The binder covered a largely helical surface of a bacterial hemerythrin HHE cation binding domain protein, together with an adjoining loop. Leucine, isoleucine and tyrosine side chains lay on this surface among polar and charged groups.

Target sequence: MKRHPSLVELSKEHHDGLILAQILKKDAPAYRDLPSDREGKRKYALQFYREDLVKHFYKEEKILLPFCSGISPELDKLFQRMLEEHKRLEKLFDKLKNESDYENAMHEIGKLLDDHIRMEERELFESVQKHLDEEKLSLLSQKLKG

The starting design was a three-helix minibinder of 76 residues: MARRKSLRERFRDRLEREMRRLVRRSIRENGRPDVEAAARELRARVEAFLGSGASPEQEEFFLQELEDVVAPLRPQ

Co-folded model of the target and the binder:
């Protein structure tokens, strides 16, 4: 998949998300040097949320979405789905943080994060590239850097 | 305190380590490096890590990480 330079950094941030999603799924096989025990996975996931995912969501919600709003009904619909999935992930991370019986929340984060990244890469980002010309994509790149 | 490596850095670094180990083993066992045998075994380990639960998006990503580690070692 060819990613336009304006979206490359957001796509790179998805790489760690795909790995996190794999290790959080129930019965995920262990891999050496990745978190493998239940509490280690929980601690890493909460740190990832605070330090990486919140910033990633901010760029998408407060920079990408407003920049693209109103260009196409198709694109607006995909951004609404993005917002709904972000809210669901946020609630699940809250459960992971606060509930003593957190394994189901962990698994649900793994599944939803994987599905969400796929939607963004294969549908949302593709639609952004389809509907914006190079001039607009260059402006978007400046806003996402800044 | 050292900066913590990302999950991708940890995954890639481990793959590189294991690939080097497997190539060295082929030298010990067969008298010459066998990159394709090492790659087949490392692929099997990555597929075991993916298990039955990985999505097609995850499979594509992880197998590309493997190829990025293997390709520089192929002879030309």
């Amino acid at each position: 998949m060819k990613r336009h330079p304006s979206l490359v950094e957001l796509s790179k941030e998805h790489h760690d998300g795909l790995i996190l999603a794999q290790i959080l799924k129930k019965d995920a096989p262990a891999y050496r040097d990745l978190p493998s025990d239940r509490e280690g996975k929980r601690k890493y996931a909460l740190q990832f949320y605070r330090e990486d995912l919140v910033k990633h969501f901010y760029k998408e919600e407060k920079i990408l979405l407003p920049f693209c709003s109103g260009i196409s009904p198709e694109l607006d619909k995909l951004f609404q789905r993005m917002l709904e999935e972000h809210k669901r992930l946020e609630k699940l991370f809250d459960k992971l943080k606060n509930e003593s019986d957190y394994e189901n929340a962990m698994h649900e984060i793994g599944k939803l994060l994987d599905d969400h990244i796929r939607m963004e890469e294969r549908e949302l980002f593709e639609s952004v590239q389809k509907h914006l010309d190079e001039e607009k994509l260059s402006l978007l790149s400046q806003k996402l850097k800044g | 305190m050292a900066r913590r490596k990302s999950l991708r850095e940890r995954f890639r670094d481990r793959l590189e380590r294991e690939m080097r180990r497997l190539v060295r083993r082929s030298i010990r066992e067969n008298g010459r490096p066998d990159v394709e045998a090492a790659a087949r075994e490392l692929r099997a380990r990555v597929e075991a890590f993916l298990g039955s639960g990985a999505s097609p998006e995850q499979e594509e990503f992880f197998l590309q990480e493997l190829e990025d580690v293997v390709a520089p070692l192929r002879p030309q």

All structures and changes in binding came from a computational model assessing predicted interfaces, and none was measured. Each design was made by mutating the running best. Residues belong to the binder unless identified as the target's.

## Design 1

Ser6 to Ile, Leu15 to Ile and Phe61 to Asn were combined. Ser6 and Leu15 only grazed the target, whereas Phe61, on helix 3, rested against target His15, Leu18 and Ile19. In predicted binding against the running best, the advantage went to the running best by a wide margin. No reliable pose emerged, plausibly because a small, polar asparagine could not cover that mostly hydrophobic patch.

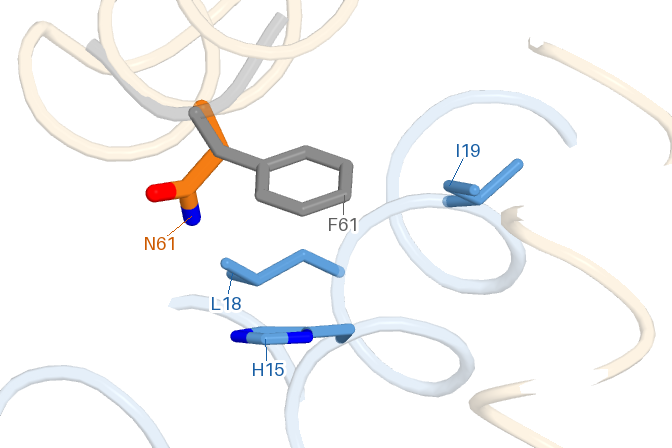
Phe61 to Asn overlaid on the earlier pose, with the old side chain gray, the new one orange, and target His15, Leu18 and Ile19 blue. Dashes in these pictures mark polar contacts in a single prediction; some don't hold up in repeat predictions, and the text doesn't count them.

## Design 2

Glu57 to Asp accompanied Phe61 to Met on helix 3. Glu57 had touched target Leu18 and Arg118 and formed a salt bridge with target Arg122. The bottom line was much poorer predicted binding. Asp57 kept the bridge but lost target Leu18, while Met61 retained the ring's partners. A shorter acid and a flexible methionine may have packed less snugly.

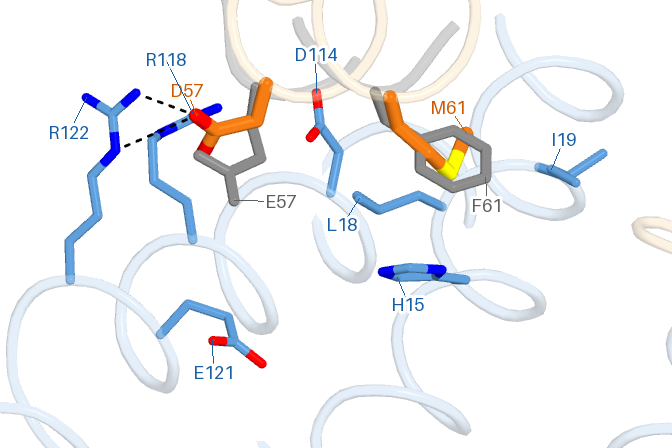
Glu57 to Asp and Phe61 to Met, with target His15, Leu18, Ile19, Arg118 and Arg122.

## Design 3

Ala48 to Ser changed a helix 2 residue that brushed target Pro29, and Phe61 to Trp enlarged the ring over target His15, Leu18 and Ile19. The pair made predicted binding far weaker. The binder could not be placed with confidence, perhaps because tryptophan was too bulky for the site.

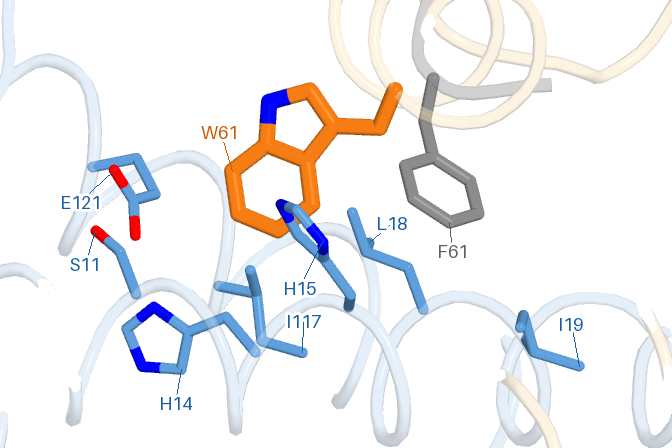
Phe61 to Trp, with target His14, His15, Leu18, Ile19 and Glu121.

## Design 4

Ala54 to Ser and Ser55 to Gly altered the loop before helix 3. Ala54 had lightly touched target Gln22 and Lys25, and Ser55 had hydrogen-bonded to target Asp114. The running best held a large advantage in modelled binding. The variant's pose was uncertain; glycine removed the hydroxyl at position 55 and may also have loosened the loop.

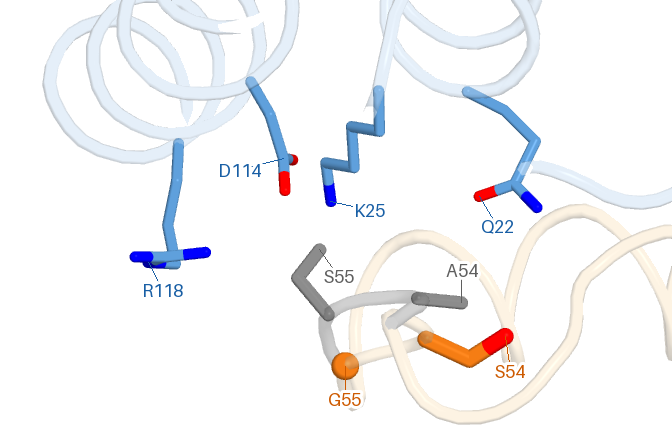
Ala54 to Ser and Ser55 to Gly overlaid on the earlier pose, with target Gln22, Lys25 and Asp114.

## Design 5

Arg14 to Glu reversed a charge on helix 1, and Ala54 to Ile enlarged a marginal loop residue. Arg14 had lain against target Tyr31 and the similarly charged target Arg32, with a salt bridge to target Asp33. On balance, predicted binding was essentially unaffected, and neither mutation was kept.

In a shifted pose, Glu14 hydrogen-bonded to the backbone of target Arg32 and Asp33 but sat near the latter's negative charge. One repulsion may simply have replaced another, while Ile54 made only glancing contact.

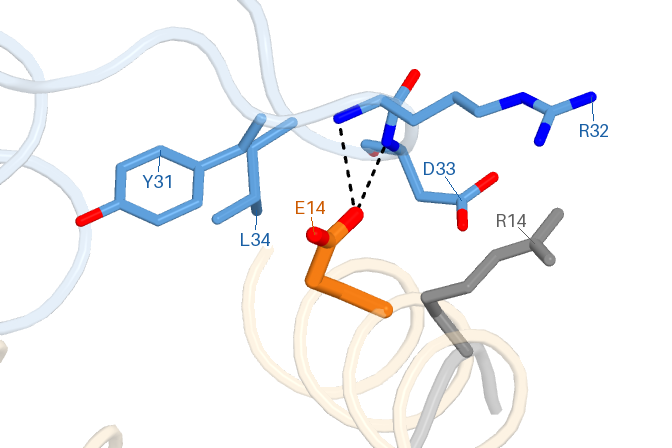
Arg14 to Glu, with target Tyr31, Arg32, Asp33 and Leu34.

## Design 6

Ser6 to Thr, Arg8 to Lys and Glu60 to Lys were made together. Ser6, just before helix 1, had grazed target Asp16 and Tyr44. Arg8 had hydrogen-bonded to target His15 and Asp16 and touched target Ile19, and Glu60 had paired with target Arg122. The mutations made predicted binding stronger, and all three were carried forward.

Thr6 now packed against target Asp16, Lys8 kept the hydrogen bonds, and Lys60 had no stable contact. Threonine's extra methyl group may have improved the fit, although no mutation was tested alone. The salt bridge from position 60 appeared dispensable.

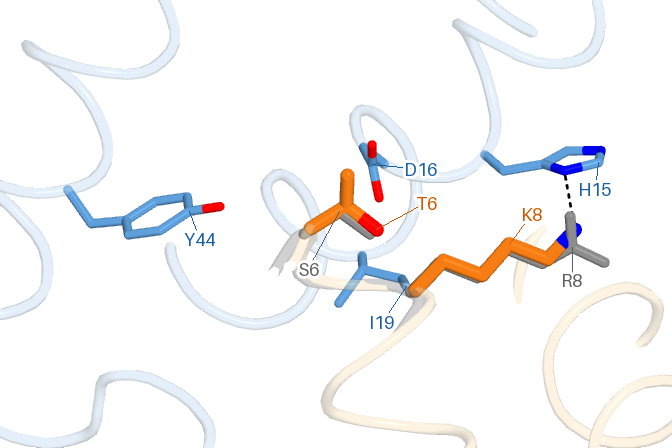
Ser6 to Thr and Arg8 to Lys, with target His15, Asp16, Ile19 and Tyr44.

## Design 7

Leu7 to Glu came with Ala54 to Ser and Glu57 to Asp. Leu7, on helix 1, had nestled among target Ile19, Leu20, Pro35 and Tyr44; Ala54 was peripheral, and Glu57 reached target Leu18 and Arg122. Computed binding heavily favored the running best. No dependable pose was found, and a charge in the hydrophobic pocket around Leu7 was a likely cause.

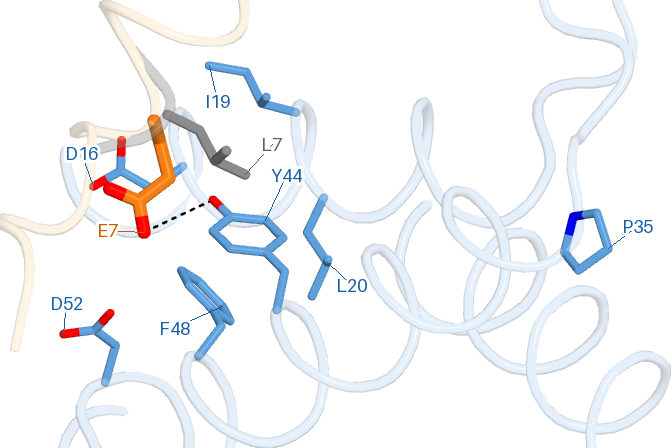
Leu7 to Glu, with target Asp16, Ile19, Leu20, Pro35 and Tyr44.

## Design 8

Glu18 to Asp shortened a helix 1 residue with no lasting target contact. Phe49 to Met replaced a helix 2 ring seated against target Gln22, Ile23, Tyr31 and Leu34. The net result was much poorer predicted binding, without a well-defined pose. Methionine probably lacked the broad, flat face needed between the target's helix and loop.

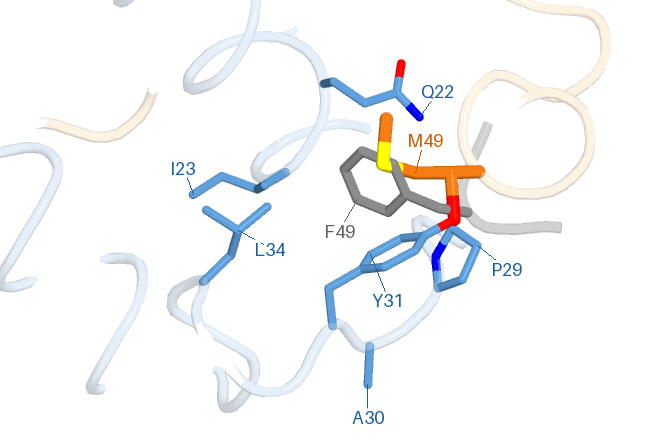
Phe49 to Met, with target Gln22, Ile23, Tyr31 and Leu34.

## Design 9

This design combined Leu15 to Pro, Ala48 to Leu and Glu57 to Leu. Leu15 and Ala48 had skimmed target Tyr31 and Pro29, respectively, and Glu57 had contacted target Leu18 and Arg122. The set made modelled binding far weaker, and the pose was unresolved. Proline may have disrupted helix 1, so the design said little about leucine at position 57.

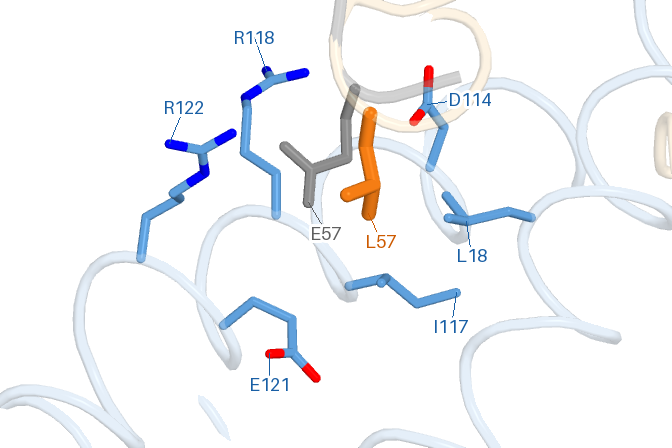
Glu57 to Leu overlaid on the earlier pose, with target Leu18, Arg118 and Arg122.

## Design 10

Leu7 to Ala and Phe49 to Ala trimmed the side chains that reached toward target Leu20 and Ile23, respectively. Compared with this variant, the running best had a large predicted advantage. No credible pose remained, presumably because methyl groups left both hydrophobic sites underfilled.

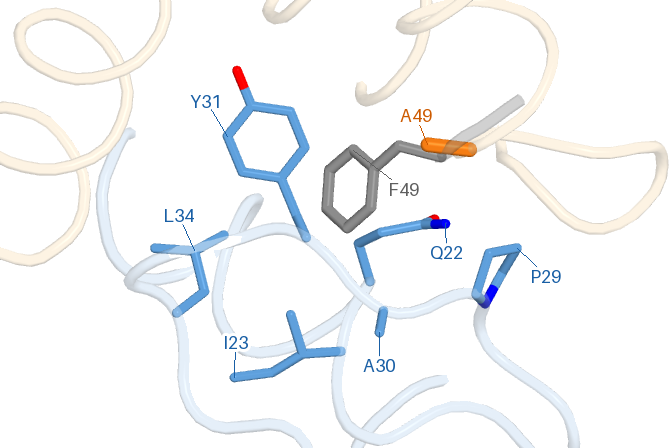
Phe49 to Ala overlaid on the earlier pose, with target Gln22, Ile23, Tyr31 and Leu34.

## Design 11

Arg4 to Glu, Arg14 to Tyr and Phe49 to Tyr were combined. Arg4, near the N terminus, had contacted target Tyr44 and Gln47, while Arg14 and Phe49 both touched target Tyr31. The bottom line was far poorer computed binding, with no trustworthy pose. Possible causes included losing the salt bridge to target Asp33 and burying a hydroxyl at position 49.

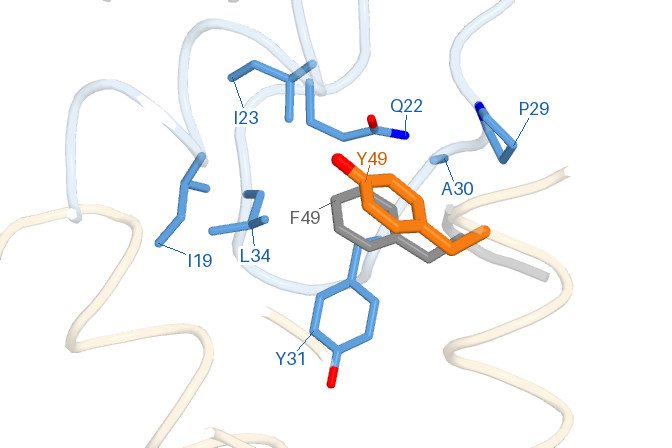
Phe49 to Tyr overlaid on the earlier pose, with target Gln22, Ile23, Tyr31 and Leu34.

## Design 12

Lys8 to Gly and Arg10 to Lys changed helix 1 side chains that lay against target His15 and Leu34, respectively. They made predicted binding much weaker. Gly8 kept only the backbone hydrogen bond with target Asp16, Lys10 scarcely reached the target, and Phe61 lost target Leu18. Reduced packing and glycine's low helix propensity may both have contributed.

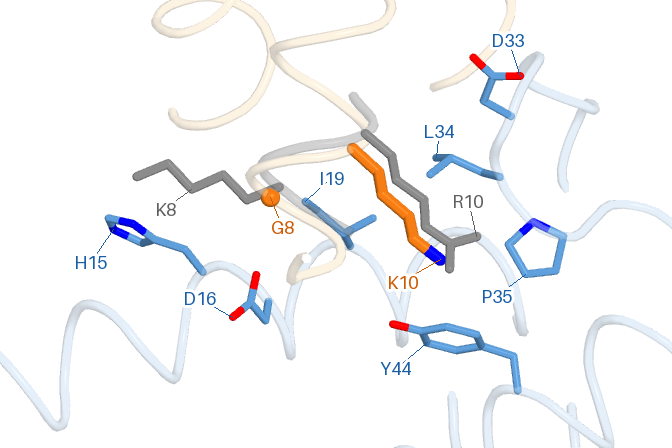
Lys8 to Gly and Arg10 to Lys, with target His15, Asp16, Leu34 and Tyr44.

## Design 13

Leu15 to Val was paired with Glu57 to Ile. Leu15 had only brushed target Tyr31, and Glu57 had touched target Leu18 while bridging to target Arg122. Against the running best, the advantage in predicted binding went to the variant, and both mutations were carried forward.

Val15 settled against target Tyr31, and Ile57 gave up the salt bridge while packing against target Leu18 and Arg118. Arg4 and Arg10 gained contacts with target Tyr44, as did Phe11 with target Leu34. Better packing may have outweighed the loss of an exposed ion pair, though the two mutations could not be separated.

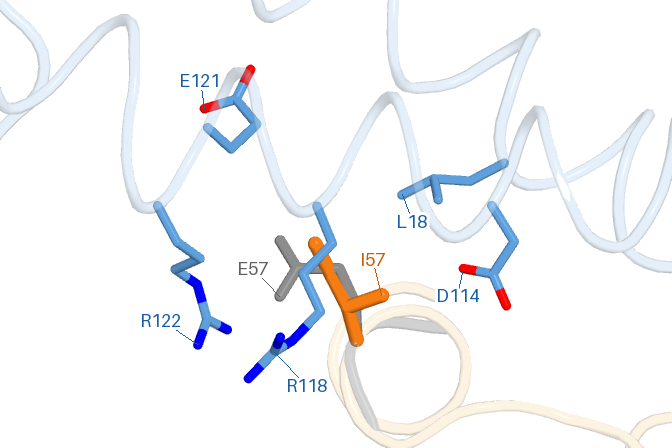
Glu57 to Ile, with target Leu18, Arg118 and Arg122.

## Design 14

Phe11 to Trp, on helix 1, and Phe49 to Glu altered two rings that both met target Tyr31 and Leu34. The overall result was much poorer modelled binding. The binder had no convincing placement, suggesting that this hydrophobic cluster could not accept the charge, the extra bulk or both.

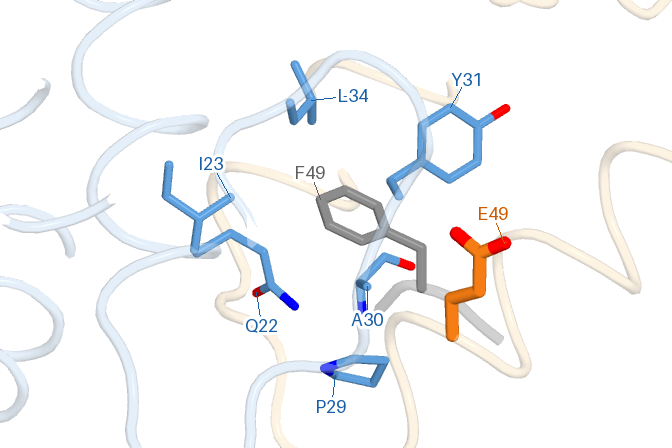
Phe49 to Glu overlaid on the earlier pose, with target Gln22, Ile23, Tyr31 and Leu34.

## Design 15

Lys8 to Leu replaced a hydrogen-bond partner of target His15, and Phe61 to Tyr added a hydroxyl to the ring over target His15, Leu18 and Ile19. Together they made predicted binding weaker. Leu8 packed more widely but lost the bond to target His15. Tyr61 hydrogen-bonded to target Glu121 and left target Ile19, so the new bond may have drawn the ring out of position.

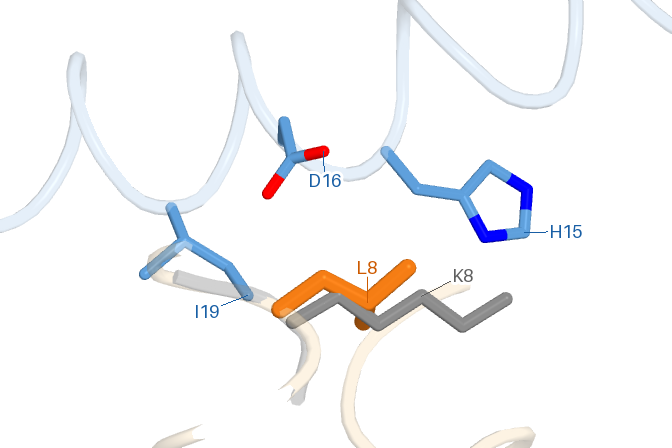
Lys8 to Leu, with target His15, Asp16 and Ile19.

## Design 16

Arg21 to Pro, Arg45 to His and Phe61 to Met placed a mutation in each helix. Arg21 had sat near target Arg32, Arg45 had grazed target Tyr31, and Phe61 had covered the patch around target Leu18. The predicted advantage lay overwhelmingly with the running best, and the variant's pose was uncertain. Any relief of charge repulsion was probably outweighed by a helical proline and the missing ring.

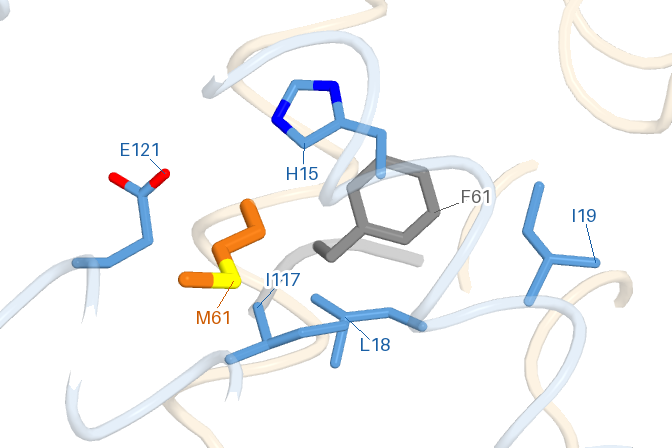
Phe61 to Met, with target His15, Leu18 and Ile19.

## Design 17

Leu7 to Pro changed the residue in the pocket by target Leu20, and Ile57 to Glu restored the original acid beside target Leu18 and Arg118. The bottom line was far poorer predicted binding, with no reliable pose. Because earlier designs had accommodated Glu57, proline's inability to fill the pocket was the likelier cause.

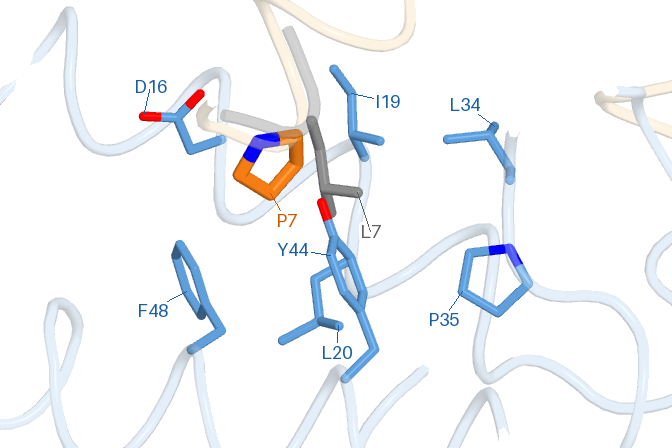
Leu7 to Pro, with target Asp16, Ile19, Leu20, Pro35 and Tyr44.

## Design 18

Val15 to Ala and Phe49 to Trp changed two neighbors of target Tyr31, and Ala54 to Leu enlarged a residue near target Gln22 and Lys25. They made computed binding much weaker. The pose moved: Trp49 touched target Gln22 and Pro29 but lost target Ile23, Tyr31 and Leu34. Ala15 made no stable contact, although Leu54 reached target Arg118. The larger ring probably did not fit the original site.

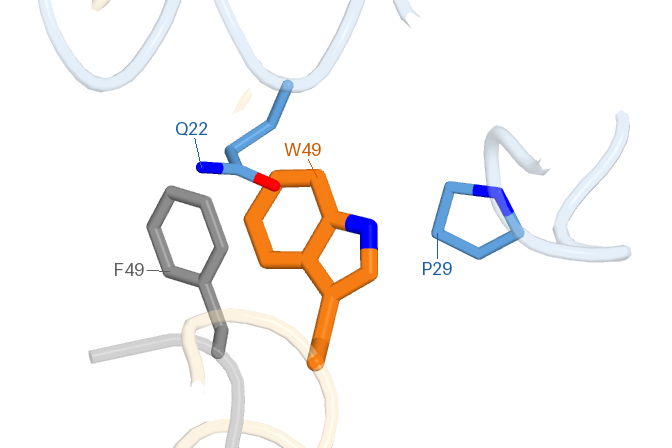
Phe49 to Trp, with the earlier binder overlaid on the new pose beside target Gln22 and Pro29.

## Design 19

Leu7 to Pro, Lys8 to Arg and Ile57 to Ala were combined. Their old side chains had met the pocket by target Leu20, target His15, and target Leu18 and Arg118, respectively. Predicted binding gave the running best a large advantage, and the variant could not be placed reliably. Arg8 had been tolerated in the starting design, which pointed to lost packing at positions 7 and 57.

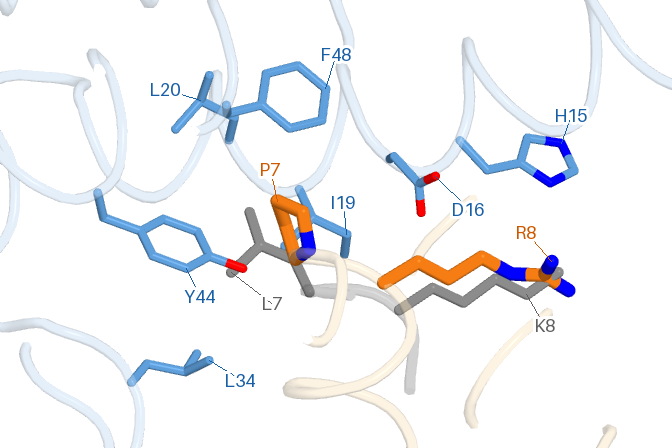
Leu7 to Pro and Lys8 to Arg, with target His15, Asp16, Ile19, Leu20 and Tyr44.

## What the predictions favored

Design 13 was the best overall, with a confidently modelled interface and better predicted binding than the start. It carried Ser6 to Thr, Arg8 to Lys, Leu15 to Val, Glu57 to Ile and Glu60 to Lys.

Final sequence: MARRKTLKERFRDRVEREMRRLVRRSIRENGRPDVEAAARELRARVEAFLGSGASPIQEKFFLQELEDVVAPLRPQ

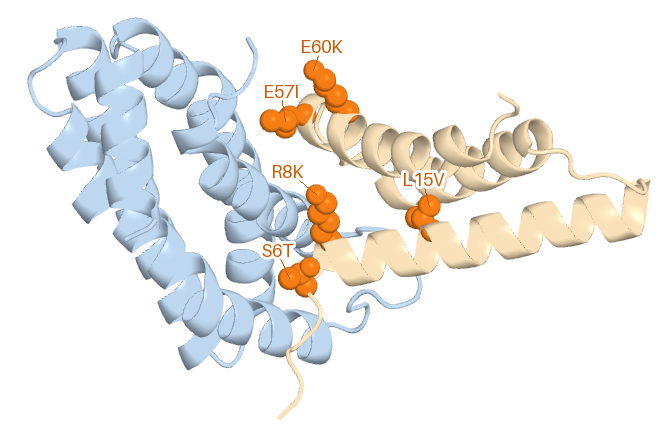
The final complex, with the target pale blue, the binder pale orange and the side chains that differ from the start as orange spheres.

Every design changed several residues, so preferences at single positions remained inferences. The predictions favored closely fitted hydrophobic anchors: Leu7 among target Ile19, Leu20, Pro35 and Tyr44; Phe49 against target Gln22, Ile23, Tyr31 and Leu34; and Phe61 over target His15, Leu18 and Ile19. Every design that replaced one of them had weaker predicted binding, even when one aromatic ring replaced another.

Around these anchors, the favored design had compact, branched side chains, with Thr6 on target Asp16, Val15 joining Phe11 on target Tyr31, and Ile57 on target Leu18 and Arg118. It retained polar links from Lys8 to target His15, Arg14 to target Asp33, Ser55 to target Asp114 and Gln58 to target Lys25, but did without salt bridges to target Arg122. The predictions argued against resizing the anchors or making them polar, putting proline in helix 1, and replacing hydrogen-bonding side chains with glycine.